Q: The target is an MmcQ/YjbR family DNA-binding protein from Actinomycetes.

Target sequence: MITPDDVRRLALALPETTQGTHFRNIAFKVRGRSFAGLEGDTHVTLSLGEEEVRAAVADETGIEEIRRSDRPIGIRVDLGAIAPDRFARLIELSWRHAAPKRLVTEYEHR

Starting binder: MSKLEIKLDREEEGDKVWYMVRVKLNGKQRTIIFKFDKKDPEYSKIELEGFKKDLKRVFKSLGADESDLKERKKLIKIIEKEKKEVLSQ

Backbone model:
Amino acid sequence: MITPDDVRRLALALPETTQGTHFRNIAFKVRGRSFAGLEGDTHVTLSLGEEEVRAAVADETGIEEIRRSDRPIGIRVDLGAIAPDRFARLIELSWRHAAPKRLVTEYEHR
Amino acid sequence: MSKLEIKLDREEEGDKVWYMVRVKLNGKQRTIIFKFDKKDPEYSKIELEGFKKDLKRVFKSLGADESDLKERKKLIKIIEKEKKEVLSQ
């Protein structure tokens, strides 16, 4: 049920988020750091910390790990398999992972 | 009944060349990302070693058999050639 427009809306609602490209896909960045990527209309990649990746993958259906440098660094999410409220929480979590601490603190005090 | 599928994508961005490797086996998929830097051979060496470690973990986690390990070796050779090519530019 989650569309590419839903993904764009959710990502761009987060502070100082801009849209760019990565591997010919739409990518969302905060202060130059990519935290989310839209793969066609079926999947989104989200940058996360190792513990966050483990937790998300353990809940399982439609979530697969992304690795770099001998560690998990993110997840690949099937937009057709994930609940919208869970996806919204995951994309916010990826933004928190990528954003400067000062910006995260300001967001939390809104 | 499963068939090993490997997809390699490449994107050049100035002095950096990014790679995305997607491995599908037994109905599951895993993704590995890494890059080489044309101006930094030591960084590129470290990225290659990280890729090899990630690839080993990915093949194991997907249930790869002995025939699949031949394909892993072939992929490693392709990436080693890519590193050499990138650093020669």
């Amino acid at each position: 049920m989650i569309t590419p427009d839903d993904v764009r809306r959710l990502a761009l609602a987060l502070p100082e988020t801009t849209q760019g490209t990565h591997f010919r896909n739409i990518a969302f960045k905060v202060r130059g750091r990519s935290f989310a990527g839209l793969e066609g209309d079926t999947h989104v990649t989200l940058s996360l910390g190792e513990e966050e990746v483990r937790a998300a993958v353990a809940d399982e259906t439609g979530i697969e790990e992304i690795r770099r440098s001998d560690r998990p660094i993110g997840i690949r999410v099937d937009l057709g398999a994930i609940a919208p409220d869970r996806f919204a929480r995951l994309i916010e979590l990826s933004w928190r992972h990528a954003a400067p601490k000062r910006l995260v603190t300001e967001y939390e005090h809104r | 009944m499963s068939k090993l599928e490997i997809k390699l994508d490449r994107e050049e961005e100035g002095d950096k060349v990014w790679y995305m490797v997607r491995v599908k086996l037994n109905g599951k998929q895993r993704t590995i990302i890494f890059k080489f830097d044309k101006k930094d051979p030591e960084y590129s060496k470290i990225e290659l070693e990280g890729f090899k470690k990630d690839l080993k973990r990915v093949f194991k986690s997907l249930g790869a058999d002995e025939s699949d390990l031949k394909e892993r070796k072939k992929l490693i050779k392709i990436i080693e050639k890519e590193k050499k090519e990138v650093l020669s530019q």

All structures and effects of swaps here are computed predictions, not measurements. What does M1G/R57Y do to the binder in the first trial?

A: The pair is predicted to be helpful and becomes the running best. On the binder's first helix, R57 forms a salt bridge with target D70 but sits near the positive target R67. Tyrosine gives up the bridge and rests against R67, plausibly replacing repulsion with packing. Binder position 1 has no lasting target contact either way, though the swaps are not tested separately.

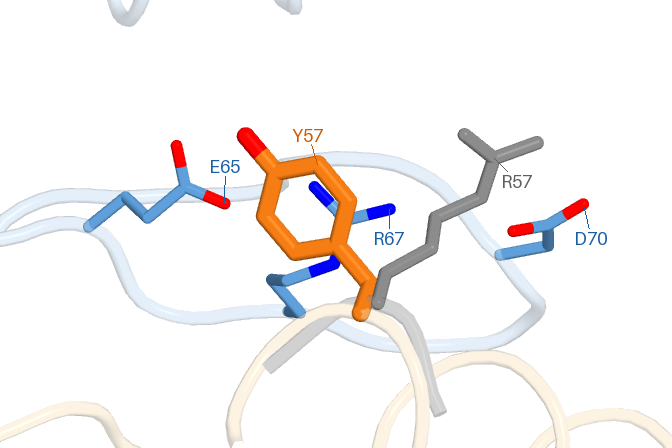
R57Y beside target E65, R67 and D70, with the old side chain gray, the new one orange and target residues blue. Here and below, any dashes link polar atoms that lie close in one sampled model; a bond that most other predictions lack is treated as absent in the text.

Q: What about I32E, on the binder's third strand?

A: It is predicted to be very damaging, so the running best stays. Binder I32 only grazes target R67, yet with glutamate the binder cannot be placed reliably on the target. The isoleucine may support the binder's own fold, where a charge would be hard to accommodate.

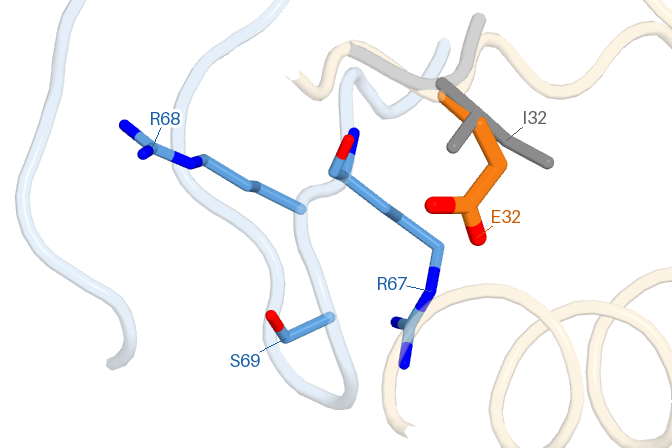
I32E near target R67, R68 and S69.

Q: How does I33A/K35Q fare on the same strand?

A: It is predicted to be tolerated, without a gain, and is not kept. Alanine loses the packing against target I66 but retains the backbone hydrogen bond to target R67, which needs no particular side chain. Glutamine removes a positive charge beside target R68. A loss and a gain may cancel, or both may be unimportant.

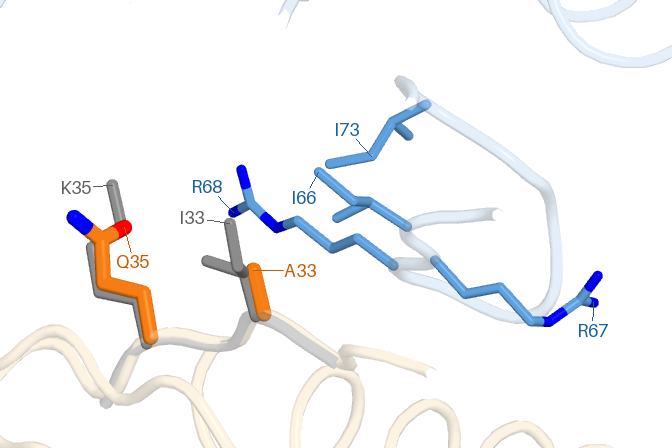
I33A/K35Q with target I66, R67, R68 and I73.

Q: And I33Y?

A: The calculation favors it, and it joins the running best. Where isoleucine packs only against target I66, tyrosine also reaches target F23 and R68, with the backbone bond intact. Its broad ring seems suited to a surface made of an aromatic ring, a branched hydrocarbon and the long arm of an arginine.

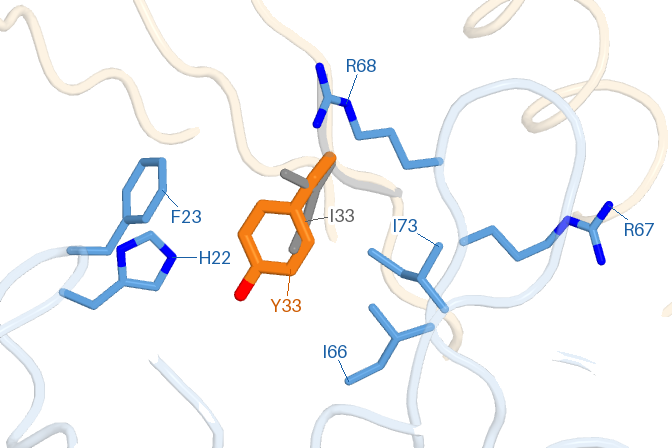
I33Y among target H22, F23, I66, R67, R68 and I73.

Q: What happens with I32E/D54E?

A: This pair is strongly disfavored and is dropped. Binder D54, on the first helix, forms a salt bridge with target R67 and hydrogen bonds to the backbone of target S69 and D70. A longer side chain might fit poorly there, but the variant has no dependable docked structure. I32E has that effect alone, so the trial says little about D54E.

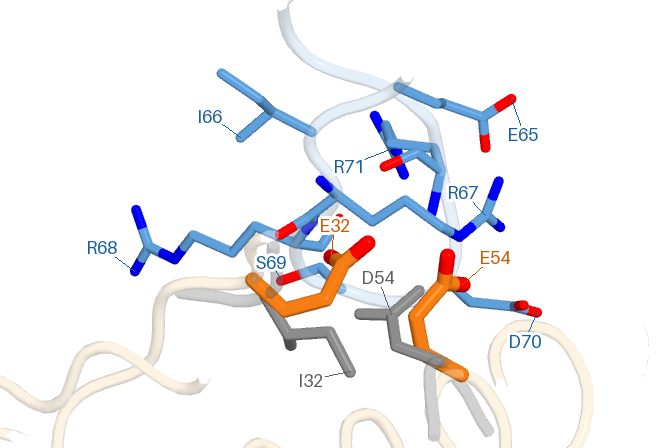
I32E/D54E laid onto the earlier design's pose, beside target E65 through R71.

Q: What does Y33N do?

A: It is predicted to be harmful, and tyrosine stays. Asparagine keeps the backbone bond to target R67 but loses the packing against target F23, I66 and R68, and binder Q29 comes off target R76. A small polar side chain apparently cannot cover the patch that the ring does.

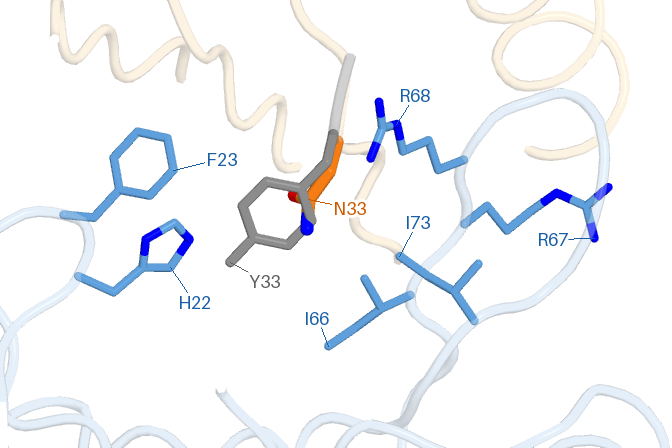
Y33N with target H22, F23, I66, R67, R68 and I73.

Q: How about E11Y/Y57N?

A: The calculation disfavors it, leaving the running best unchanged. On the binder's first strand, E11 hydrogen bonds to the backbone of target F23, whereas tyrosine lies against target F23 and R24 without that bond. Binder N57 still touches target R67 and adds a hydrogen bond to it, while binder Y33 loses target R68. The missing bond to F23 is a possible cause, but neither swap is isolated.

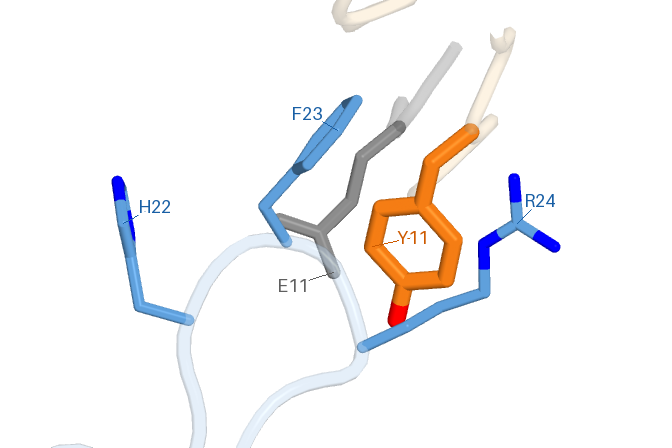
E11Y beside target H22, F23 and R24.

Q: What comes of M20R/Y33I?

A: It is predicted to be damaging and is set aside. On the binder's second strand, arginine keeps methionine's contact with target F23 and adds a salt bridge to target E39. However, binder I33 falls short of target F23 and R68, and binder Q29 loses target E64 and R76. The new bridge does not appear to make up for these losses.

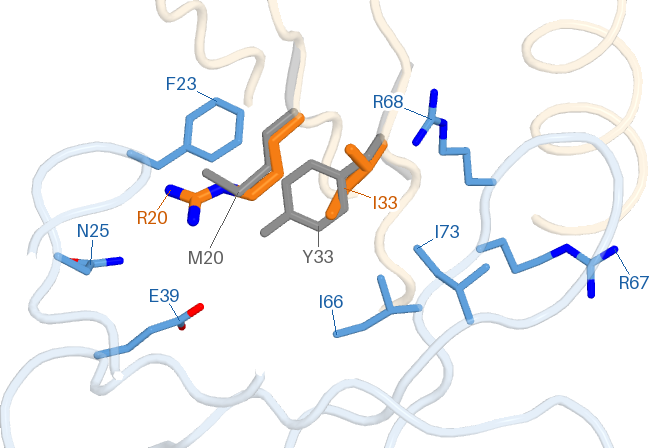
M20R/Y33I among target F23, N25, E39, I66, R67, R68 and I73.

Q: And R30G/Y33I?

A: This combination is predicted to be harmless, though no better, and is not carried forward. Binder position 30 is at the fringe of the interface with either residue. Isoleucine again loses target F23 and R68, but new hydrogen bonds join binder Q29 to target R76 and binder Y57 to target E65. These may offset the missing ring.

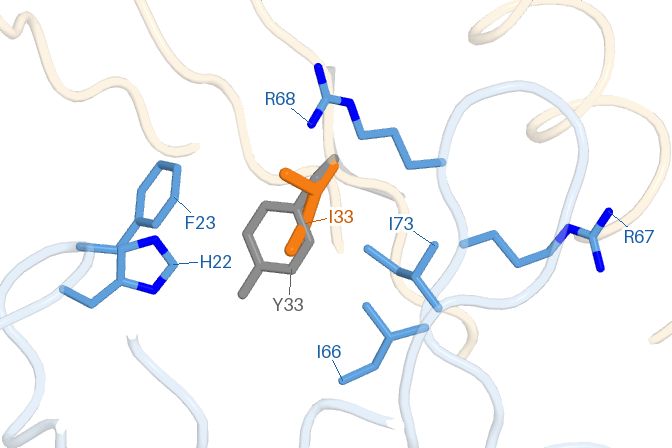
Y33I beside target H22, F23, I66, R67, R68 and I73.

Q: What does W18G/T31I do, on the second and third strands?

A: It is predicted to be advantageous, and both swaps enter the running best. Glycine gives up tryptophan's packing against target F23 and R68. Binder I31, like threonine, touches target I66 and bonds to the backbone of target R67. Binder K35 now settles against target R68, and binder Y57 against target E65. Isoleucine may better match the nonpolar I66, or removing tryptophan may let its neighbors approach, but the trial cannot separate these ideas.

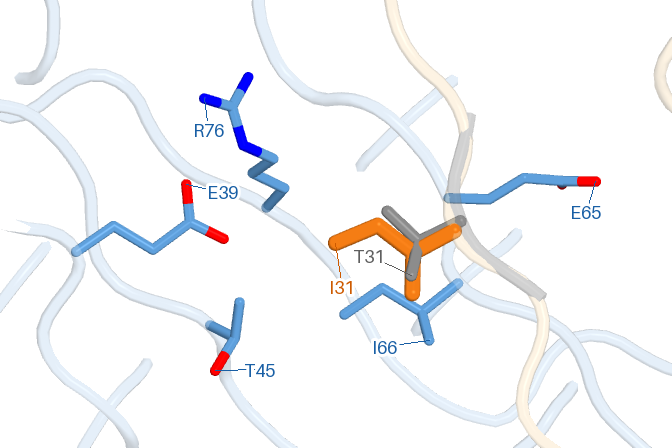
T31I with target E39, T45, E65, I66 and R76.

Q: How does Q29Y/E47Y compare?

A: It is predicted to be very harmful and is discarded. At binder position 29, tyrosine preserves glutamine's contacts with target E64 and R76. On the first helix, replacing binder E47 removes a salt bridge to target R68. Binder K35 also stops packing against R68, and binder R22 loses a salt bridge to target E39. Lost charge pairing is a reasonable explanation, although either swap could contribute.

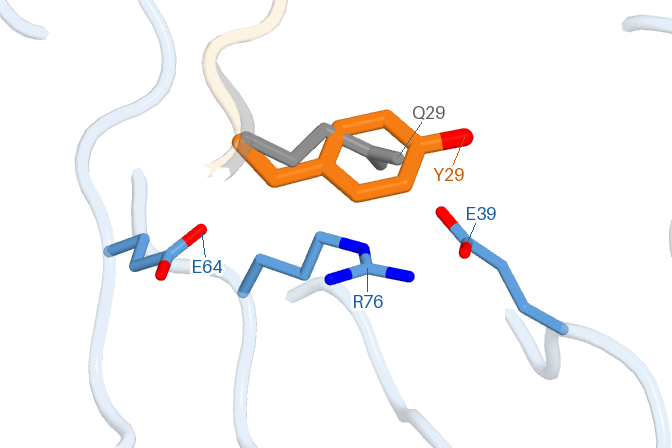
Q29Y near target E39, E64 and R76.

Q: What about Y33I alone, in this running best?

A: The calculation strongly disfavors it, so Y33 remains. The ring now spans target H22, F23, I66 and R68, whereas isoleucine packs against target R68 and I73. The backbone bond survives, which points to the side chain. With binder W18 gone, the ring may matter more for covering target F23.

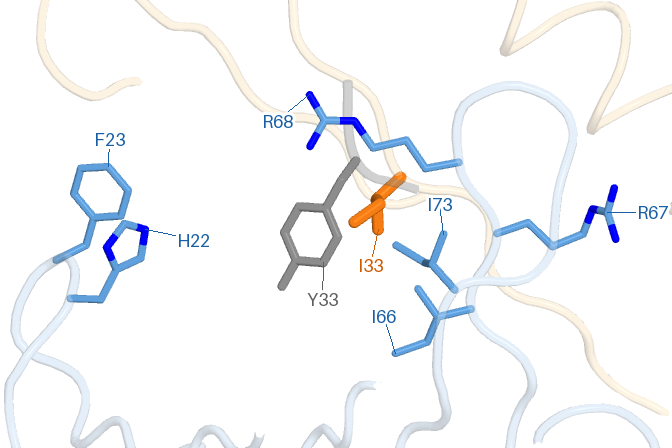
Y33I among target H22, F23, I66, R67, R68 and I73.

Q: What is the effect of D9E/Y57R?

A: It is predicted to be neutral, and the running best stands. Either acid at binder position 9 only brushes target F23. Binder R57 still lies against target R67, but brings like charges together and loses target E65. A new salt bridge from binder R30 to target E64 and a hydrogen bond from binder E47 to target S69 may compensate.

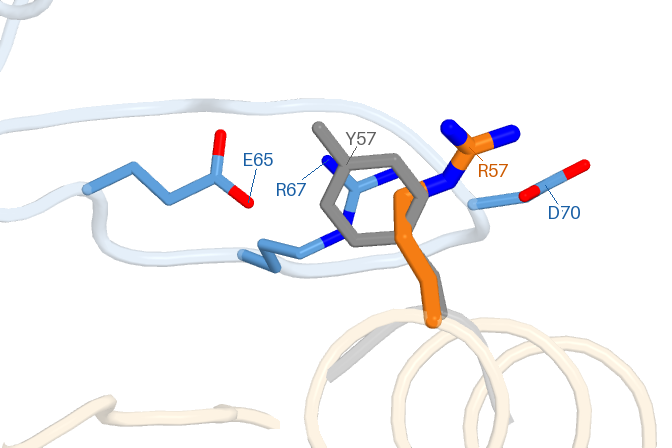
Y57R with target E65, R67 and D70.

Q: And Y33V?

A: Valine is predicted to be highly damaging and is not adopted. It keeps the backbone bond and touches target I66 and R68, but misses target H22 and F23. Binder Q29, K35 and Y57 lose packing too. Being hydrophobic and well suited to a strand seems insufficient without tyrosine's reach.

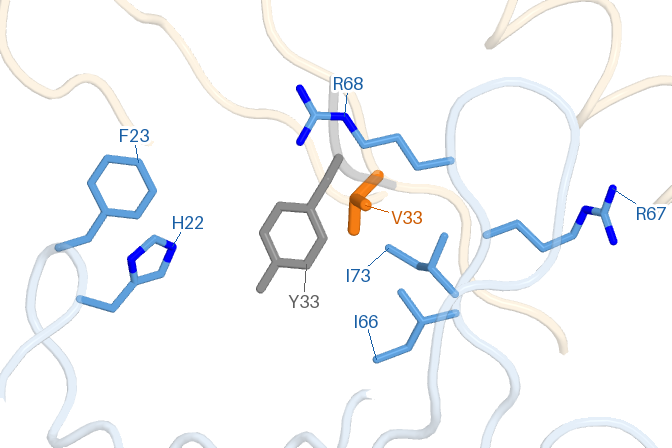
Y33V beside target H22, F23, I66, R67, R68 and I73.

Q: How does M20V/K28Y turn out?

A: The pair is disfavored, and neither swap is kept. Binder position 28, on the third strand, hardly meets target E64 before or after. Valine still touches target F23, but binder E11 loses its hydrogen bond to that residue and binder Y33 its packing against it. Methionine may help organize this cluster, though its role is not isolated.

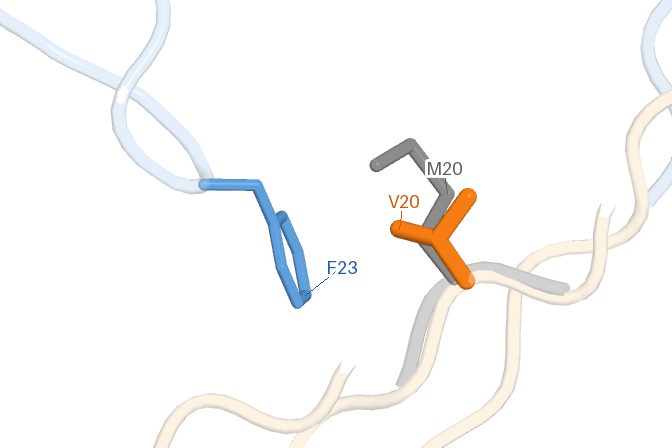
M20V next to target F23.

Q: What about E11I/Y57R?

A: It is predicted to be very harmful, so the running best holds. Isoleucine touches target F23, but its side chain cannot hydrogen bond to the backbone there. Binder R57 regains the salt bridge to target D70 while sitting close to the positive target R67. Since Y57R is tolerated alongside D9E, suspicion falls mainly on E11I.

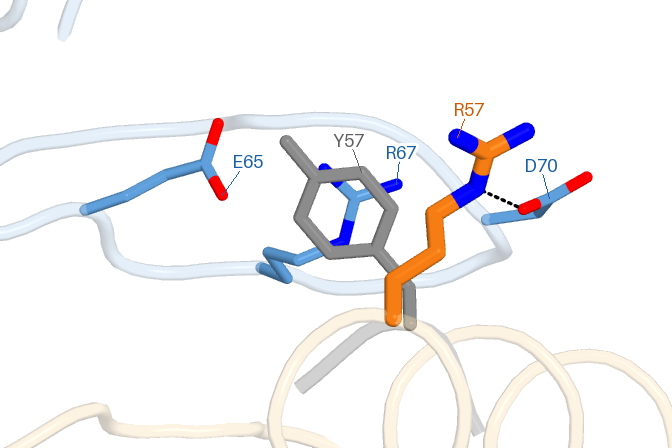
Y57R near target E65, R67 and D70.

Q: What does R10M/F34M change?

A: It is predicted to be tolerated, with no real benefit, and is left out. These positions, on the binder's first and third strands, only skim the target before and after, which may explain the indifference. Binder E47 and D54 gain hydrogen bonds to target S69 and the backbone of target R71, respectively, while binder K35 loses its packing against target R68.

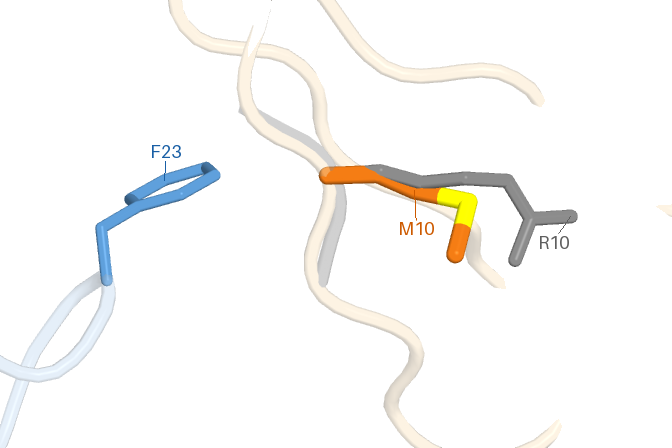
R10M beside target F23.

Q: And E11L?

A: It is strongly disfavored by the calculation, and glutamate stays. Leucine still lies against target F23 but loses the hydrogen bond to its backbone. Binder Q29, K35 and Y57 also lose packing, although binder I31 picks up target R76. This single swap suggests that the polar bond helps position the binder in a way that nonpolar contact cannot.

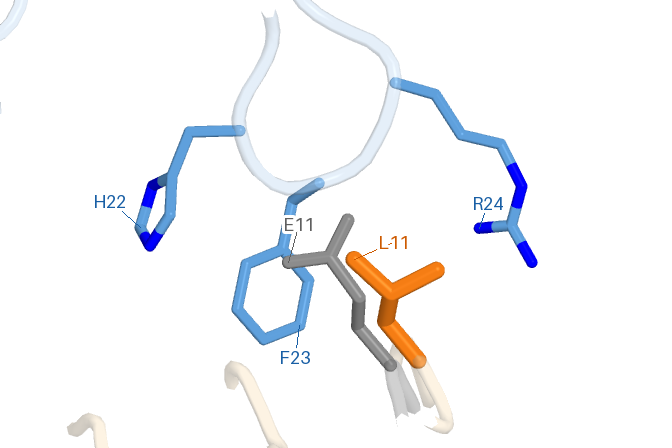
E11L with target H22, F23 and R24.

Q: Which design is best overall?

A: The one carrying M1G/W18G/T31I/I33Y/R57Y, whose interface is confidently modelled and predicted to be far better than that of the start.

Its sequence: GSKLEIKLDREEEGDKVGYMVRVKLNGKQRIIYFKFDKKDPEYSKIELEGFKKDLKYVFKSLGADESDLKERKKLIKIIEKEKKEVLSQ

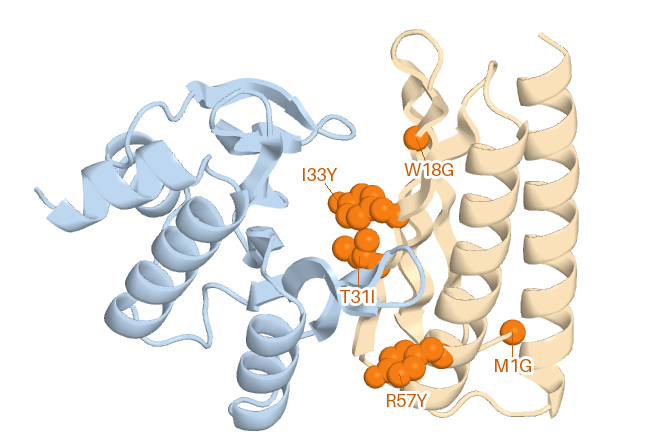
The whole final complex, with the target pale blue, the binder pale orange and side chains that differ from the start as orange spheres.

Q: What does this target want from a binder?

A: The predictions favor a strand that pairs with the backbone of target R67 through binder positions 31 and 33. Tyrosine is preferred at 33, where it reaches from target I66 and R68 to H22 and F23. Isoleucine at 31 and glycine at 18 are favored as a pair. Around target F23, the predictions favor binder E11 with its hydrogen bond and, less certainly, binder M20.

On the helix, the favored design meets target R68 and R67 with the acidic binder residues E47 and D54, though neither is tested alone. Tyrosine suits binder position 57, but arginine can be tolerated there. The predictions argue against smaller side chains at 33, hydrophobic or aromatic replacements at 11, and glutamate in place of binder I32, even though that isoleucine scarcely meets the target.